# Minibinder variants against a Mycoplasmopsis synoviae enzyme IIB component

The target is the putative PTS system glucose-specific enzyme IIB component from Mycoplasmopsis synoviae.

Target sequence: MLKIRLKKILLILFTLGFIYRKWDKALEKKENTVYQSAKLPFDFKELLLYLGGPENLKSLEKTTSRVLVFFEDKSLIDQNKLMSLKGINGIFFKSDSIALVLGEYTQVTYDKLLEQKHESK

Starting binder sequence: SPPKVIEFSKPMLGVLLEMAAANPGDVYLLRRFGRKEELSIEELKQILRALKRVKEHPELSEGNREQVKEFVPLFKEFVELMKEYERRAQ

Predicted complex (target, then binder):
Amino acid sequence: MLKIRLKKILLILFTLGFIYRKWDKALEKKENTVYQSAKLPFDFKELLLYLGGPENLKSLEKTTSRVLVFFEDKSLIDQNKLMSLKGINGIFFKSDSIALVLGEYTQVTYDKLLEQKHESK
Amino acid sequence: SPPKVIEFSKPMLGVLLEMAAANPGDVYLLRRFGRKEELSIEELKQILRALKRVKEHPELSEGNREQVKEFVPLFKEFVELMKEYERRAQ
């Protein structure tokens, strides 16, 4: 009987240690816990062209899986060609912005677009 | 006809259809939406509910779940735009 109770106590302590490690990972997860690819499955120059070039990039936002592009001129956005790019899993196209659902390619796409926006100044 | 302001890629539509398979009405509307057919506001609301159900599907991969989570608020905003469009057309 003592061995059974000791095993239960050890299991509880092991489980608390597992929970503690999950909490540590959760605190680290405030940054990004979803896998992010370092490489794009499409030609970045094509993405930039279909968004109307670097001068069309007014501002940028992102979440874990989506980039939001605020553009200067809607007529320069080629929606059909954007949808042809591998890795863009959806779009929401509005009068002053386009959301690109990119999943694992979100961070690299955001960083490259931000670099191009800054260089166009 | 109203402009197409939200689209799913063919791979993403495939994921949505697979995860919605237990709900034939959801599958039907998702296929029609993917074919760019015009849908009523009520049919678009059913797609929004289908996205919410797919989001919670136990077999949906974590990467796809995060993407479906992004689509829910985008599609909700799209439904509101279509309501405004239809109201102005009356």

All structures and binding outcomes described here are computed predictions, and none comes from an experiment.

## The binder's first strand and the surface around target F92

The first candidate makes the change I6L in the binder's first strand, where isoleucine rests against target F92. Predicted affinity is higher, and this becomes the working design. Leucine touches the same ring, so its different branching may simply fit better there.

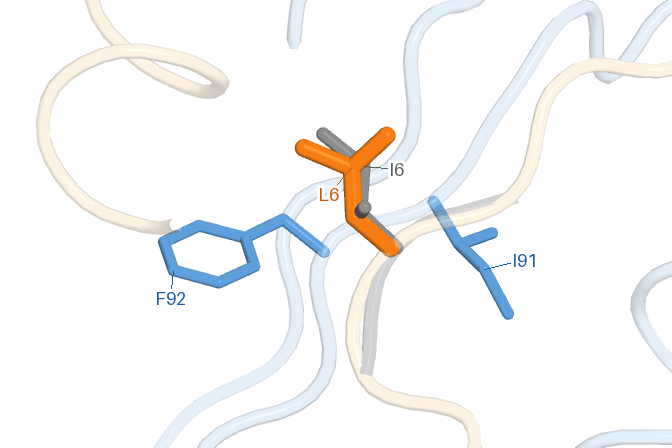
I6L beside target I91 and F92, with the old side chain in gray, the new one in orange and target residues in blue. Here and below, any dashes link polar atoms that lie close in one sampled model; the description keeps to bonds found in a majority of the models.

L6F is paired with F78Y in the binder's fourth helix; both old residues contact target F92. The candidate ranks higher, and both changes are carried forward. Both new rings meet F92, while binder S9 loses a hydrogen bond to the backbone of target N89. Better aromatic packing is plausible, but neither change can be credited alone.

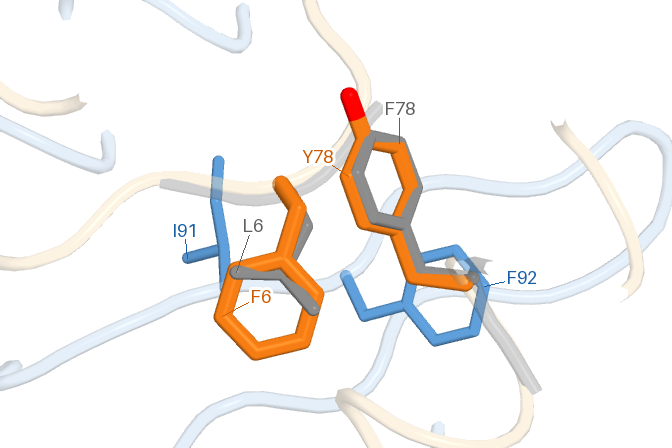
L6F and F78Y with target I91 and F92.

K4P replaces a binder loop lysine whose backbone hydrogen-bonds to target Q79. Computed binding goes up, and proline joins the working design. It lacks that bond and only grazes target F92 and F93. Binder V5 shifts its packing from target F92 to Q79, and binder L81 gains contact with target K94. Proline may help by stiffening the approach to the strand.

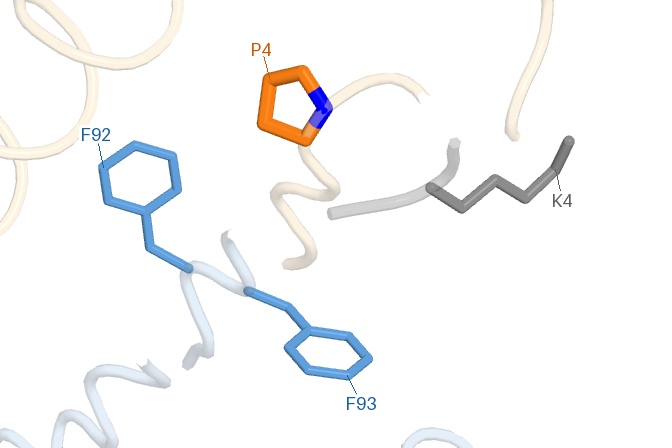
K4P near target F92 and F93, with the old binder superimposed on the new pose.

F6W and E7I alter neighboring strand residues: binder F6 lies against target F92, while binder E7 touches target M83 and pairs with the backbone of target I91. Predicted binding is weaker, and neither change is kept. The new residues preserve those contacts, but binder V5 loses target Q79 and binder F71 loses target G90. Bulky tryptophan may displace the binder, although isoleucine could also be responsible.

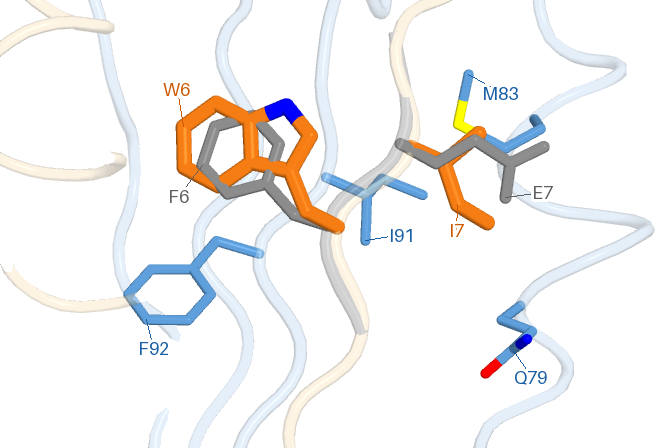
F6W and E7I with target Q79, M83, I91 and F92.

E7W on its own replaces the glutamate beside target M83. The ranking is about the same, so glutamate stays. Tryptophan keeps the backbone pairing and spreads across target M83, I88, G90 and I91. This broader contact may be offset by packing lost between binder V5 and target Q79, and between binder Q67 and target N89.

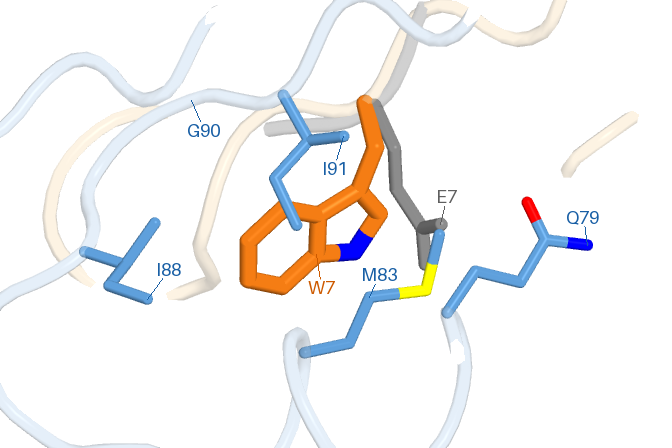
E7W among target Q79, M83, I88, G90 and I91.

## The binder's fourth helix against the target strands

E66S and E70T remove two helix glutamates. Binder E66 touches target V34; binder E70 hydrogen-bonds to target T63 and forms a salt bridge with target R66. The predicted effect is neutral, and the pair is set aside. Serine hydrogen-bonds to target S65, and threonine rests against target S65 and R66, perhaps compensating for the lost polar contacts.

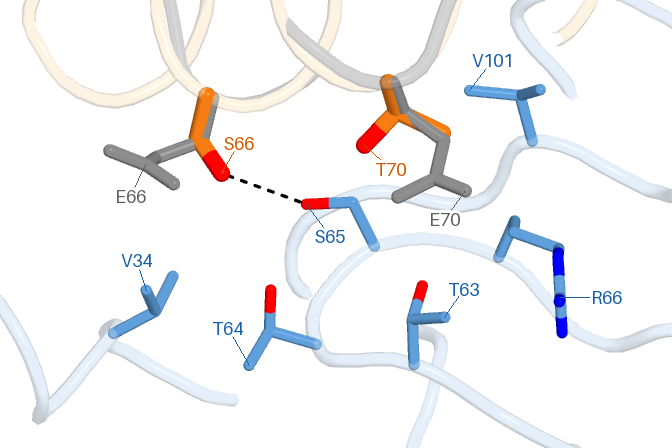
E66S and E70T with target V34, T63, S65 and R66.

The next candidate combines Q67V and F71L. Binder Q67 hydrogen-bonds to target N89 and touches V101 and G103, while binder F71 covers target N89, G90 and V101. Predicted affinity hardly moves, and the working design stands. Valine retains only packing with target N89, and leucine only with V101. The backbone of binder E66 gains a hydrogen bond to target S65, which may balance the losses.

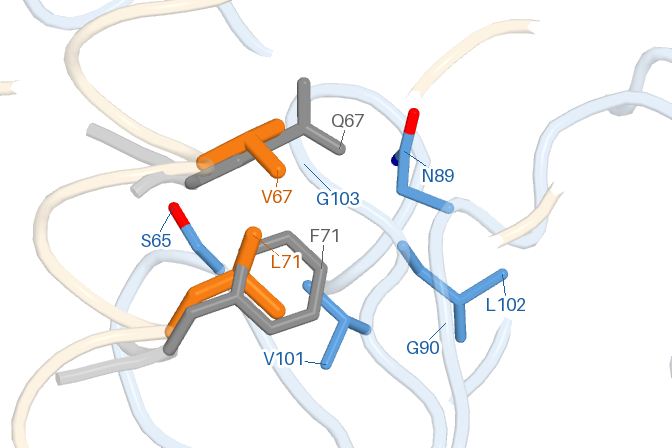
Q67V and F71L facing target N89, G90, V101 and G103.

L74M changes a helix leucine that contacts target F92 and A99. Computed binding stays level, and leucine is retained. Methionine keeps both contacts and also reaches target R66 and V101, suggesting that leucine already supplies the useful hydrophobic packing.

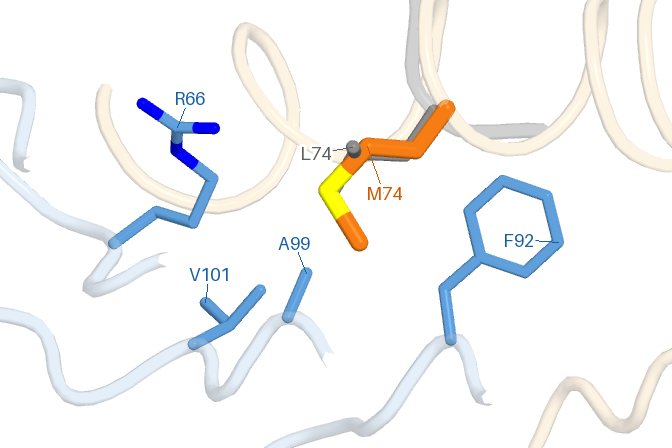
L74M with target R66, F92, A99 and V101.

Farther along the helix, L81Q replaces a leucine touching target F92 and K94. This candidate ranks alongside the working design and is not adopted. Glutamine contacts only K94, so packing against F92 from this position appears dispensable.

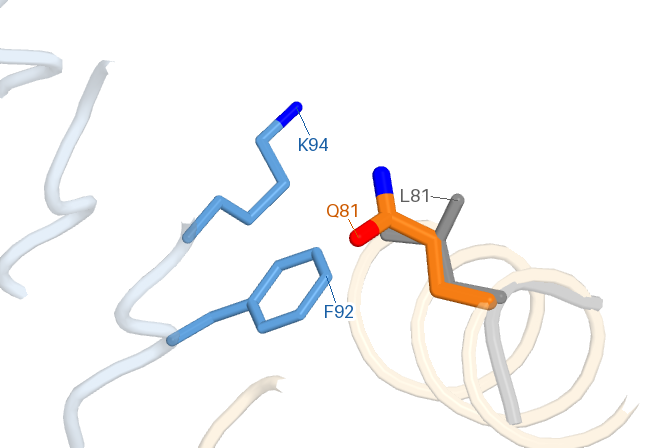
L81Q beside target F92 and K94.

## The strand pairing and the flanking helix contacts

V5Q changes a strand valine that touches target Q79 and pairs with the backbone of target F93. Predicted binding is similar, and valine remains. Glutamine keeps these contacts, adding a hydrogen bond to Q79 and packing against F93. The new bond may do little more than replace one with water.

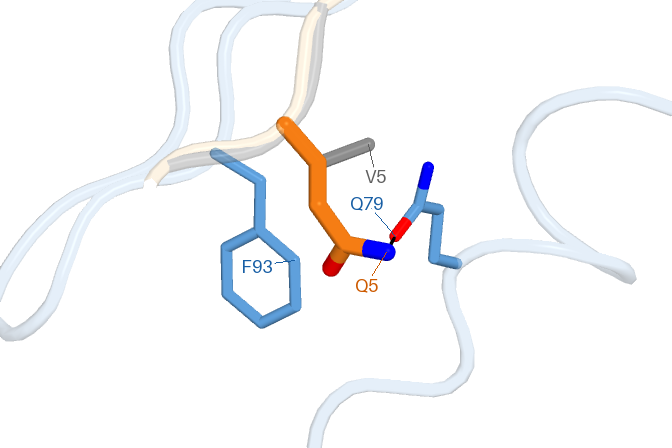
V5Q with target Q79 and F93.

E66A and Y78G trim two helix residues that contact target V34 and F92, respectively. The predicted effect is negative, and both are dropped. Alanine still reaches V34, but glycine scarcely meets F92. Binder L81 also loses that ring, though binder P4 gains it. Glycine is the likelier cause, since it removes aromatic packing and tends to destabilize helices, but the changes are not tested separately.

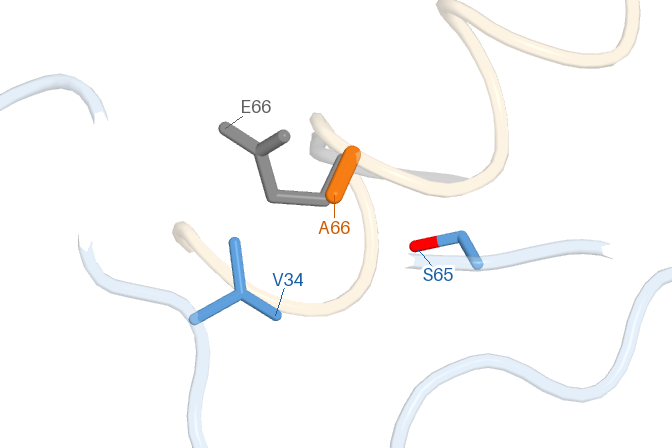
E66A near target V34 and S65.

Q67V is now tried alone, replacing the glutamine that bonds to target N89 and touches V101 and G103. Predicted affinity is essentially unchanged, so glutamine is kept. Valine only packs against N89, while binder E70 gains target V101 and binder S9 trades a hydrogen bond to the N89 side chain for one to its backbone. The glutamine's own bond seems unnecessary.

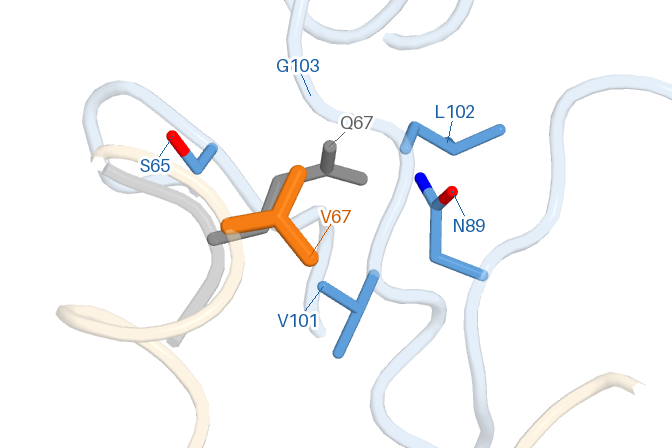
Q67V with target N89, V101 and G103.

E7K reverses the charge of the strand residue lying against target M83. The ranking holds steady, and the change is not carried forward. Lysine keeps the backbone pairing and hydrogen-bonds to target Q79 and N80, while binder V5 loses Q79. Since glutamate, tryptophan and lysine fare alike, the backbone probably matters most here.

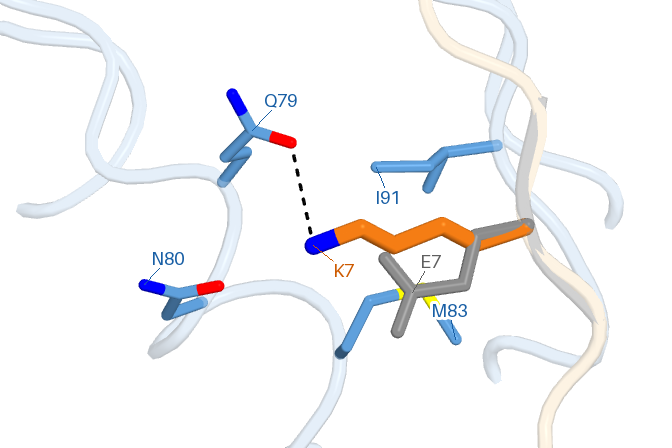
E7K with target Q79, N80, M83 and I91.

## Contacts near target S65 and N89

E66D shortens the binder's acidic side chain next to target V34. Computed binding is about the same, leaving the working design in place. Aspartate loses V34 and only brushes target T33 and S65, which suggests that the V34 contact contributes little.

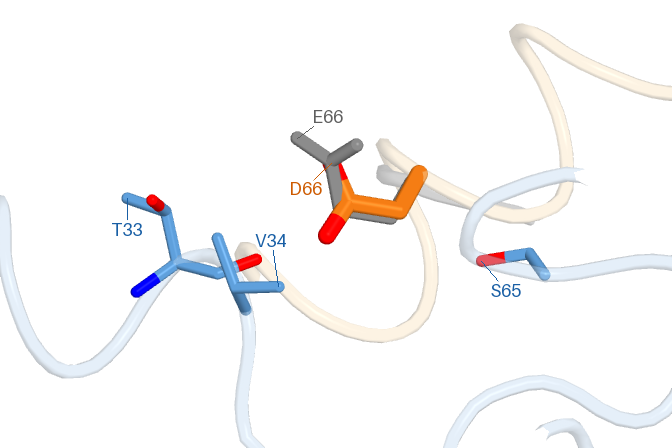
E66D near target T33, V34 and S65.

E70H and L74K replace the helix glutamate that bonds to target T63 and R66 and the leucine that covers target F92 and A99. Predicted binding is far weaker, and the pair is rejected. The binder cannot be placed reliably, so its new contacts are unknown. Lysine may put a positive charge into a hydrophobic patch near target R66 just as that arginine loses its acidic partner, but neither change is isolated.

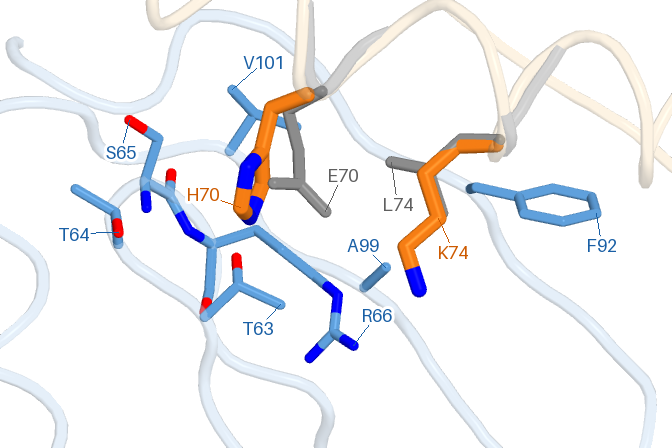
E70H and L74K superimposed on the working design's pose, with target T63, R66, F92 and A99.

F71H changes the helix ring lying over target N89, G90 and V101. Computed binding goes down, so phenylalanine stays. Histidine touches only V101. Leucine has the same reduced contact without a penalty when paired with Q67V, so histidine's polarity is a likelier explanation than lost contact alone.

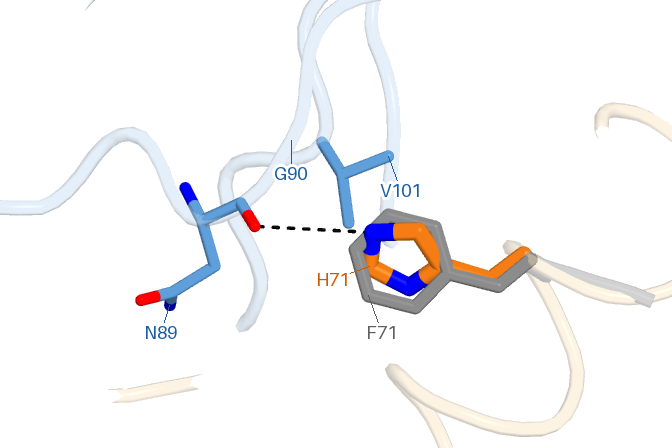
F71H facing target N89, G90 and V101.

F8I replaces a strand phenylalanine in marginal contact with target M83, N89 and G90. The predicted effect is negligible, and the change is not kept. Isoleucine is equally peripheral, and binder Q67 loses packing against target N89. This side chain probably has little direct role at the interface.

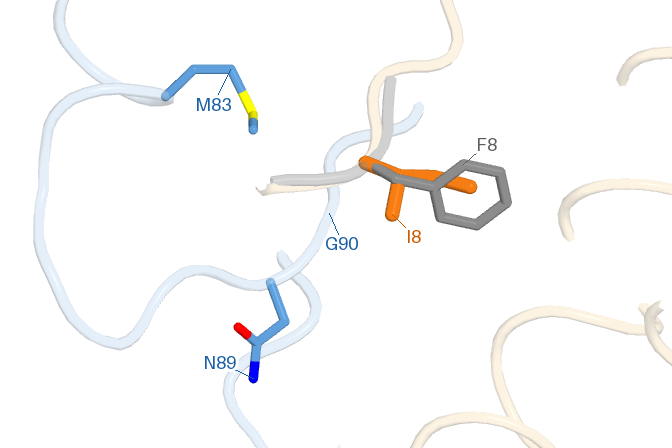
F8I near target M83, N89 and G90.

## The interface as a whole

The best design is the working design formed by the third candidate, carrying K4P, I6F and F78Y relative to the start. It ranks far higher than the starting binder, and its interface is predicted with confidence.

Final binder sequence: SPPPVFEFSKPMLGVLLEMAAANPGDVYLLRRFGRKEELSIEELKQILRALKRVKEHPELSEGNREQVKEFVPLFKEYVELMKEYERRAQ

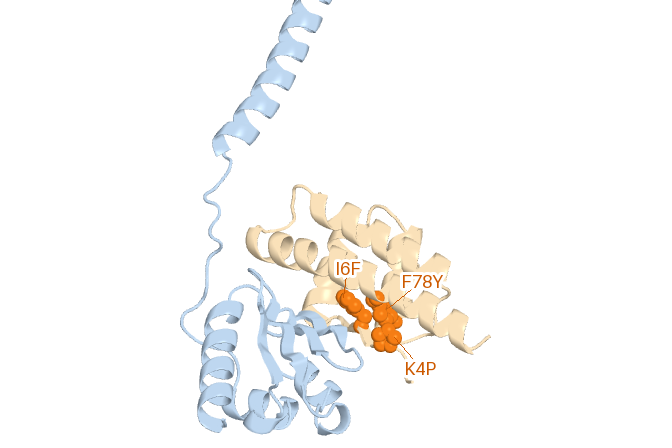
The final complex, with the target in pale blue, the binder in pale orange and side chains that differ from the start as orange spheres.

The predictions favor a binder whose positions 5, 7 and 9 pair through the backbone with target F93, I91 and N89, preceded by proline rather than lysine at position 4. They also favor hydrophobic packing around target F92, supplied by aromatic residues at binder positions 6 and 78 and by leucine or methionine at 74. Binder position 71 is best kept nonpolar against target V101.

Binder positions 5, 7, 8, 66, 67 and 81 accept other side chains, and extra contacts there bring no clear predicted gain. Even the salt bridge from binder E70 can be given up in the E66S and E70T pair. The predictions argue against histidine at binder position 71 and against three combinations: F6W with E7I, E66A with Y78G and, most strongly, E70H with L74K.